Side-chain swaps in a minibinder for a Burkholderiaceae carboxypeptidase regulatory-like domain-containing protein

Target sequence: MQKYVNSVAATNGIPIAGASVQVNNYPAGTPATIYSDNGVTVAANPLTTDGSGNFSFYAADGRYQLVISGFNIQLATVNDIMLVDVLPADLPTALPGSSGKLWNNGGTVSVS

Starting binder: GYQLFAWRDKGNLRFRIIDENGNEYQFRLKGFKIDLSPEEARIAGIILAKEYIDDVENESDFDRIEIELD

Predicted starting complex, target first:
């Protein structure tokens, strides 16, 4: 699963520590399961930004929404954060008949 | 428009695409041997964007494309 990293700052660019970052499944809006590592340790949701306004989480392939709140923050929503791993099994194993396609050329990713 | 960034991460090739509204799309080519040139990586990122992002039709939809393979 992928690690998502970002930060929270005020409109004037000052980092906001201690902000709440709720990670939801998008578009459903239900709380997502997130991890503090590559899928072993379930992380708290919502997350809290660190002293530099940073946060991160690991999640399975999917679409996510962030709901950000905190002291002196108007509620902010970031919709449609998409995380996708593309694996060898997801691609054709033979040269596609048309140009501009990704394919799995014997374990090497290639462009047709 | 969109912004496209590509880089290597621990032997994987990663892409980050950001739209004007702050929506974000992250793709990782995982489990492949990566032997793409910078131009091929650029094309790969556009292919993935076109597949997963409804409004992306071609390269002209991107305001910025940055490929860092080194």
């Amino acid at each position: 699963m992928q690690k998502y990293v970002n930060s929270v700052a005020a409109t004037n660019g000052i980092p906001i520590a201690g902000a709440s970052v709720q990670v939801n499944n998008y578009p459903a809006g239900t709380p997502a399961t997130i991890y503090s590592d590559n899928g072993v340790t379930v992380a708290a949701n919502p997350l809290t930004t660190d002293g530099s306004g940073n946060f991160s989480f690991y999640a399975a392939d999917g679409r996510y929404q962030l709901v950000i709140s905190g002291f002196n923050i108007q509620l902010a929503t970031v919709n449609d954060i998409m995380l996708v791993d593309v694996l060898p099994a997801d691609l054709p194993t033979a040269l596609p008949g048309s140009s501009g396609k990704l394919w799995n050329n014997g374990g090497t990713v290639s462009v047709s | 428009g969109y912004q496209l960034f590509a880089w290597r991460d621990k032997g994987n090739l990663r892409f980050r695409i950001i739209d004007e509204n702050g929506n974000e799309y992250q793709f990782r080519l995982k489990g492949f041997k990566i032997d793409l040139s910078p131009e091929e990586a650029r094309i790969a990122g556009i292919i993935l964007a076109k597949e997963y992002i409804d409004d992306v039709e071609n390269e002209s939809d991107f305001d910025r494309i940055e490929i860092e393979l080194d």

All structures here are models, so every effect on binding is predicted rather than measured.

1. Binder Arg28, on strand 3, touches target Gln2, makes a salt bridge with Asp85 and hydrogen-bonds to the Met1 backbone. What does Arg28→Leu do? Result: Computed binding goes up, and this mutant becomes the parent sequence, the best design so far and the basis for comparison. Leu28 keeps the Gln2 contact and the backbone hydrogen bonds to target Val84 and Val86. Binder Lys30 takes over the links to Met1 and Asp85, which may make the arginine dispensable, and binder Phe32 gains contact with Val86.

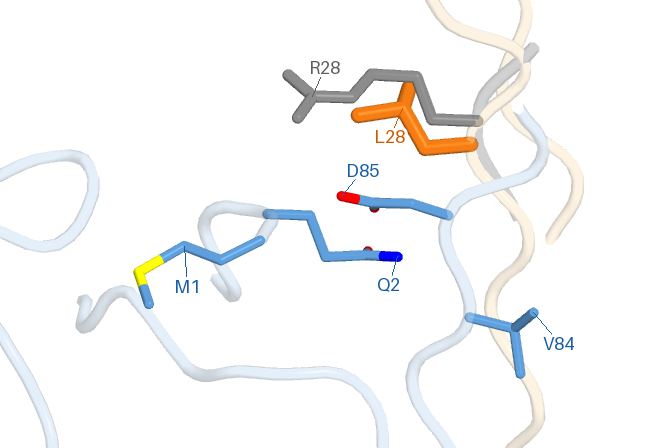
Arg28→Leu near target Met1, Gln2, Val84 and Asp85, with the old side chain gray, the new one orange and target residues blue. In every panel, a dashed line is a polar contact in that particular model; the text goes by what most predictions agree on, which may be fewer bonds.

2. Binder Phe27, on strand 3, rests against target Val84. How does Phe27→Glu fare? Result: Computed binding goes down sharply, and the swap is dropped. The mutant has no reliable modeled placement on the target. A likely cause is the cost of burying a negative charge against a nonpolar surface.

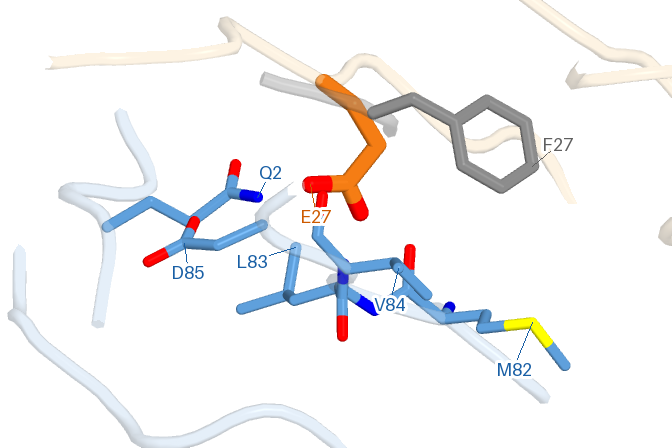
Phe27→Glu overlaid on the parent pose, with target Gln2 and Met82 through Asp85.

3. Binder Glu24, on strand 3, hydrogen-bonds to target Tyr4, lies against Tyr4 and Ile81, and pairs its backbone with Asp80 and Met82. What follows from Glu24→Leu? Result: Computed binding goes down, so the parent sequence stays. Leucine still touches Tyr4 and Ile81 but loses the hydrogen bonds to Tyr4 and Asp80, which probably explains the decline. Elsewhere, binder Gln26 gains a hydrogen bond to target Gln2, while binder Arg14 loses its bond to the target Lys3 backbone.

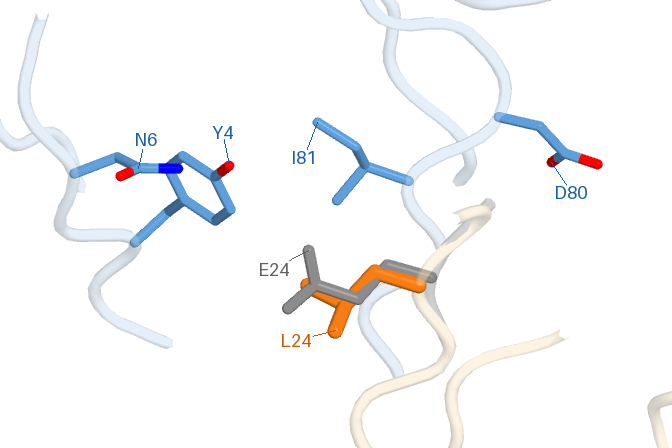
Glu24→Leu beside target Tyr4, Asn6, Asp80 and Ile81.

4. Binder Glu24 therefore still sits against target Tyr4 and Ile81. What about Glu24→Gln? Result: Computed binding goes up, and Gln24 joins the parent sequence. The amide preserves glutamate's contacts, including the Tyr4 hydrogen bond. Binder Arg16 now touches target Tyr4 and bonds to the Val5 backbone, and binder Gln26 gains a bond to target Gln2. Given the leucine result, the benefit may come from shedding a negative charge near target Asp80 while retaining hydrogen bonding.

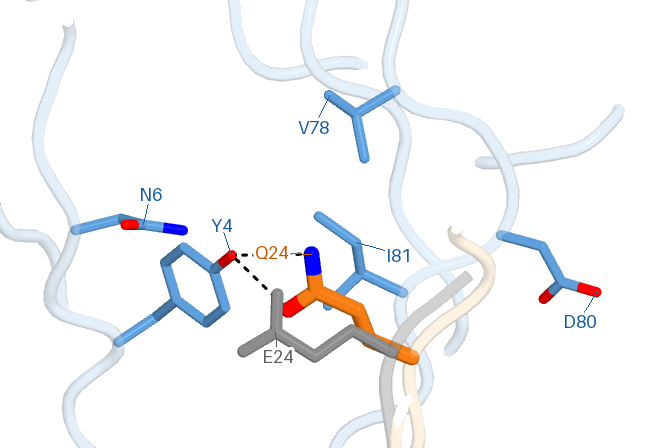
Glu24→Gln beside target Tyr4, Asn6, Val78, Asp80 and Ile81.

5. Binder Asp9, on strand 1, has no consistent contact with the target. What is the effect of Asp9→His? Result: Computed binding is about the same, and Asp9 stays. Histidine also finds no lasting partner. Binder Arg14 loses its hydrogen bonds to target Gln2 and Lys3, hinting that they contribute little.

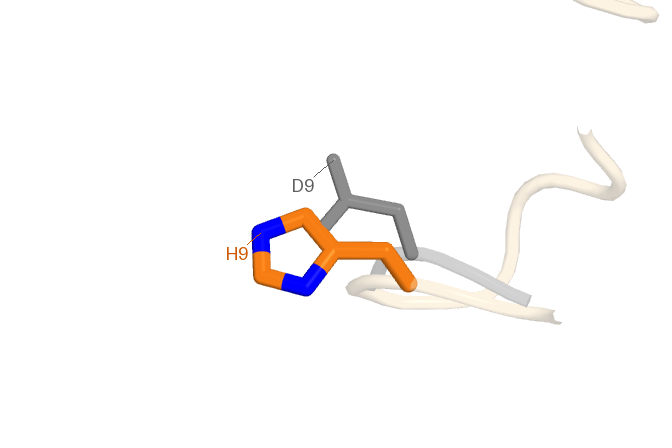
Asp9→His, with no target residue near enough to draw.

6. Binder Phe27 now lies against target Val84 and Val86. What happens with Phe27→Gly? Result: Computed binding goes down steeply, and Phe27 is retained. No dependable bound arrangement emerges. Removing the side chain probably leaves the valines uncovered, and glycine's flexibility may also loosen the strand that pairs with the target.

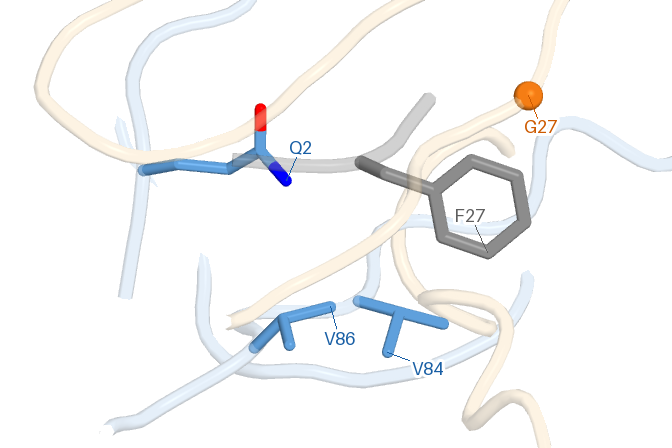
Phe27→Gly overlaid on the parent pose, with target Gln2, Val84 and Val86.

7. Binder Arg14, on strand 2, hydrogen-bonds to target Gln2 and the Lys3 backbone. How does Arg14→Tyr compare? Result: With tyrosine, computed binding goes up, and the mutant becomes the parent sequence. Tyr14 gives up the Gln2 hydrogen bond, keeps the one to Lys3 and settles against both residues. A broad, rigid ring plausibly fits this surface better than a flexible, charged chain.

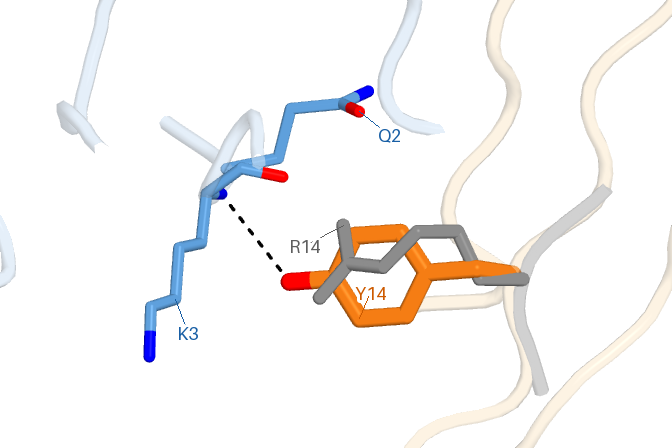
Arg14→Tyr next to target Gln2 and Lys3.

8. Binder Tyr14 leans on target Gln2 and Lys3 and bonds to the Lys3 backbone. What does Tyr14→Phe, which removes the hydroxyl, do? Result: Computed binding holds about level, and Tyr14 remains. Phenylalanine touches only Gln2, suggesting that the aromatic ring matters more than the interactions with Lys3.

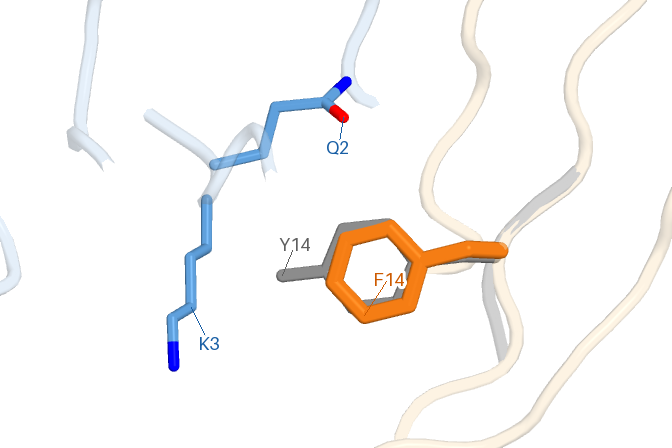
Tyr14→Phe next to target Gln2 and Lys3.

9. Binder Gly22, on strand 3, only grazes target Val78 and Asn79. What comes of Gly22→Phe? Result: There is little change in computed binding, and the swap is not kept. The ring makes equally marginal contact, so it probably adds little buried surface. Binder Phe27 gains contact with target Met82, while binder Tyr14 stops resting on target Lys3.

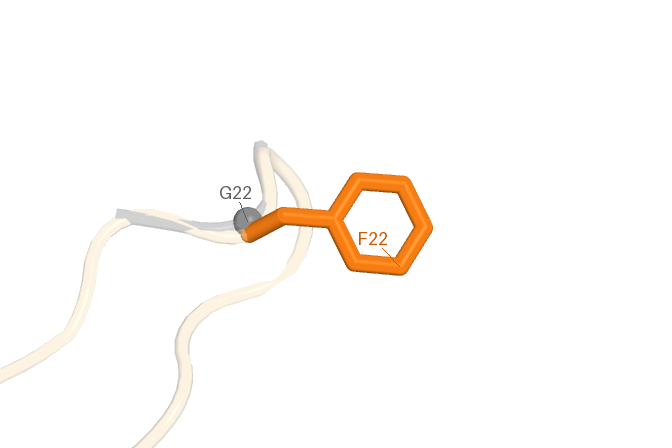
Gly22→Phe, with no target residue close enough to show.

10. Binder Asp35, in a loop, lies at the edge of contact with target Thr108. How does Asp35→Thr turn out? Result: Computed binding is essentially unchanged, so Asp35 stays. Threonine fits more closely against Thr108, but this contact appears to be worth little.

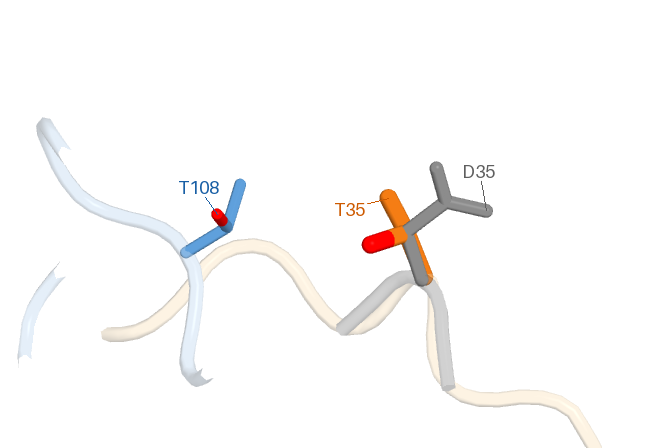
Asp35→Thr beside target Thr108.

11. Binder Lys30, in a loop, forms a salt bridge with target Asp85, bonds to the Met1 and Val86 backbones, and touches Leu87. What does Lys30→Leu do? Result: Computed binding stays much the same, and the parent sequence keeps Lys30. Leucine loses the salt bridge and the Met1 bond but still lies against Asp85 and Leu87 and pairs with Val86. The lost polar links may add little because water competes for them.

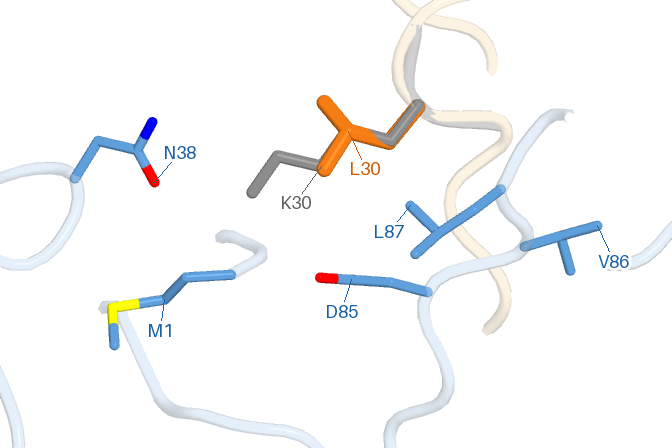
Lys30→Leu among target Met1, Asn38, Asp85, Val86 and Leu87.

12. Binder Ile47, on helix 1, sits against target Gly100, Lys101 and Leu102. What follows from Ile47→Thr? Result: Computed binding holds steady, and Ile47 is retained. Threonine trades that packing for a hydrogen bond to the Gly100 backbone. Binder Ile43 now meets target Gly100 and binder Ala44 meets target Leu102, which may help compensate.

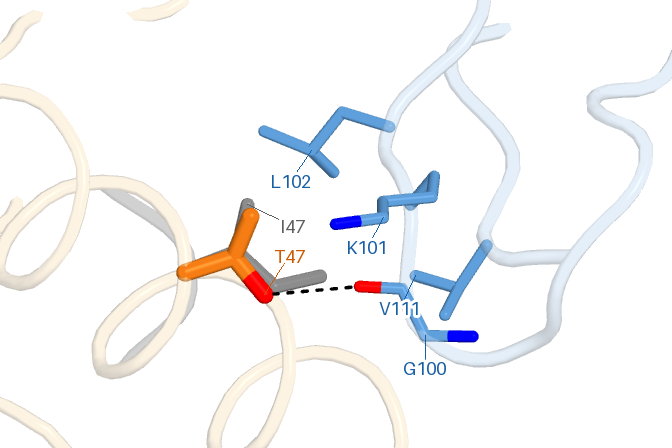
Ile47→Thr near target Gly100, Lys101, Leu102 and Val111.

13. Binder Leu29, on strand 3, contacts target Val86 and Val109. How does Leu29→Lys fare? Result: Computed binding goes down by a wide margin, and the mutant is discarded. Its position on the target is too uncertain to assign contacts. Lysine would probably push a charge into a hydrophobic patch that cannot replace the water around it.

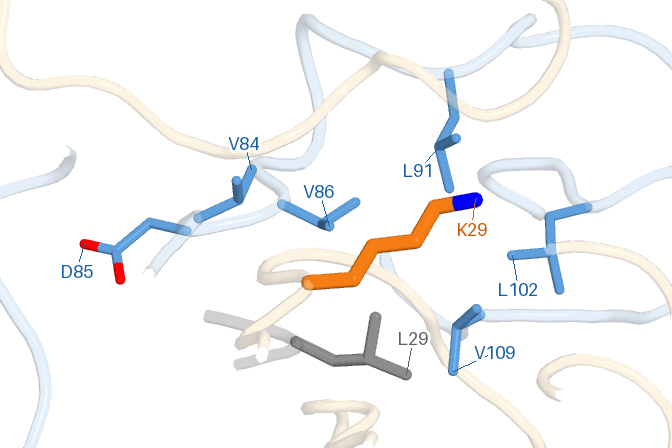
Leu29→Lys overlaid on the parent pose, with target residues including Val86, Leu91, Leu102 and Val109.

14. Binder Phe27 still covers target Val84 and Val86. What about Phe27→Met? Result: The mutant roughly matches the parent sequence in computed binding, and Phe27 stays. Methionine reaches both valines, although binder Phe32 loses contact with target Val86. Taken with the glutamate and glycine mutants, this suggests that the site needs nonpolar bulk, which need not be aromatic.

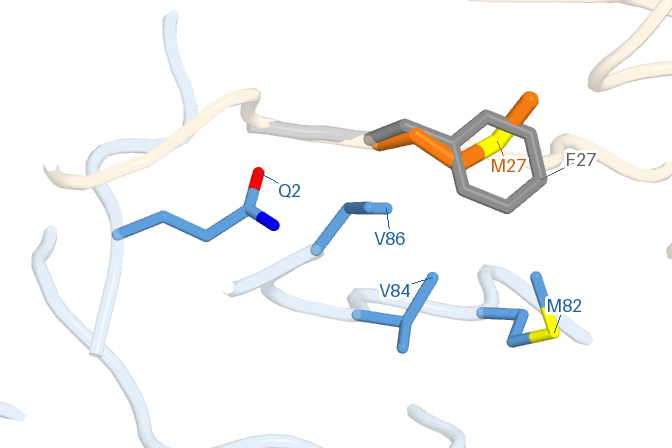
Phe27→Met near target Gln2, Met82, Val84 and Val86.

15. Binder Glu40, on helix 1, just brushes target Val111. What is the effect of Glu40→Gln? Result: Computed binding hardly moves, and the swap is left out. Glutamine's contact is just as faint, so the charge here seems unimportant.

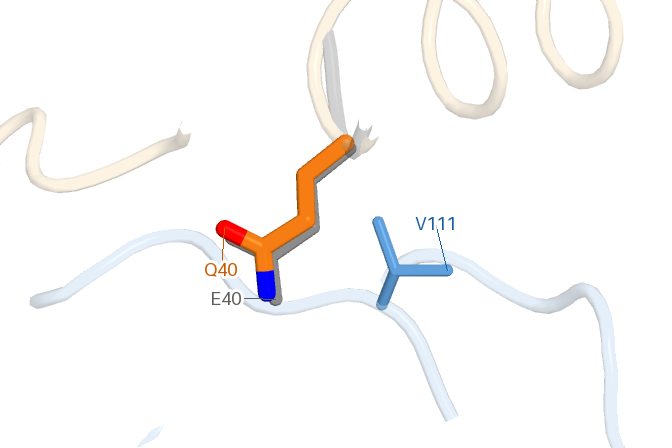
Glu40→Gln beside target Val111.

16. Binder Tyr25, on strand 3, rests on target Met82. What happens with Tyr25→Glu? Result: Computed binding goes down a long way, so Tyr25 is kept. The modeled complex is too uncertain to interpret. Glutamate probably covers the methionine poorly, and nearby target Asp80 may repel it.

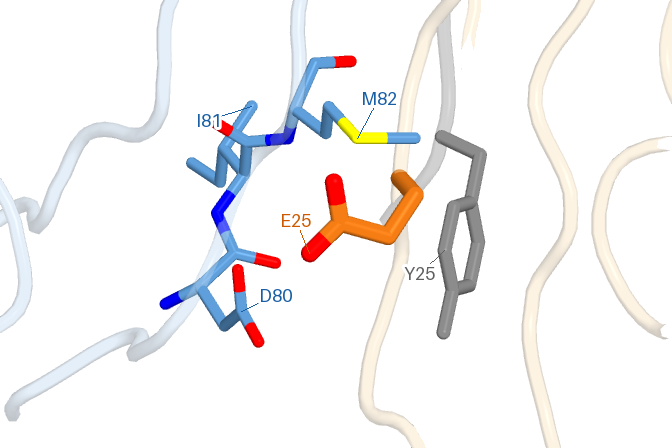
Tyr25→Glu overlaid on the parent pose, with target Asp80, Ile81 and Met82.

17. Binder Glu40 remains in glancing contact with target Val111. How does Glu40→Tyr compare? Result: Computed binding is about level, and Glu40 stays. Tyrosine does settle against Val111, and binder Phe27 gains contact with target Met82. The contacts do not explain why this brings no benefit.

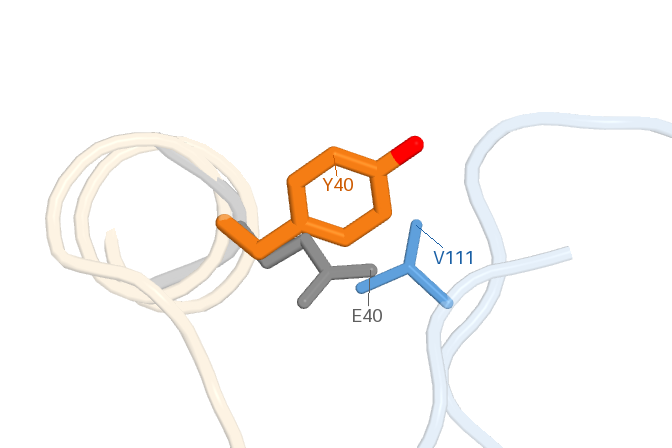
Glu40→Tyr beside target Val111.

The best design overall carries Arg14→Tyr, Glu24→Gln and Arg28→Leu. Its computed binding is far above that of the starting binder, and its interface is predicted with confidence.

Final binder: GYQLFAWRDKGNLYFRIIDENGNQYQFLLKGFKIDLSPEEARIAGIILAKEYIDDVENESDFDRIEIELD

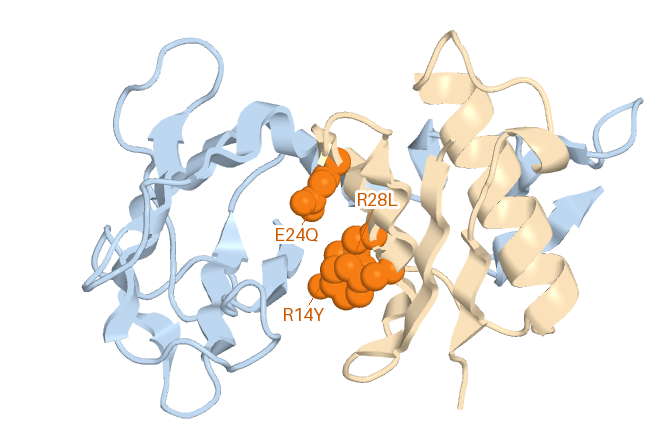
The whole final complex, with the target pale blue, the binder pale orange and the side chains that differ from the start as orange spheres.

The predictions favor a binder whose strand 3 and following loop pair, backbone to backbone, with the target from Asp80 to Val86. Large hydrophobic side chains appear to carry this interface: binder Tyr25 on target Met82, binder Phe27 or Met27 on target Val84 and Val86, and binder Leu29 on target Val86 and Val109. Binder Phe32 and Lys33 extend the modeled interface around target Val109, though neither is varied here.

Near the target's N-terminus, the models prefer an aromatic ring at binder position 14, a neutral hydrogen-bonding side chain at 24, and leucine over arginine at 28. The swaps tried at binder positions 9, 22, 30, 35, 40 and 47 make little predicted difference, even when they add contacts. The predictions argue against a charge in place of the hydrophobic side chain at 25, 27 or 29, against glycine at 27, and against losing the hydrogen bond from position 24 to target Tyr4.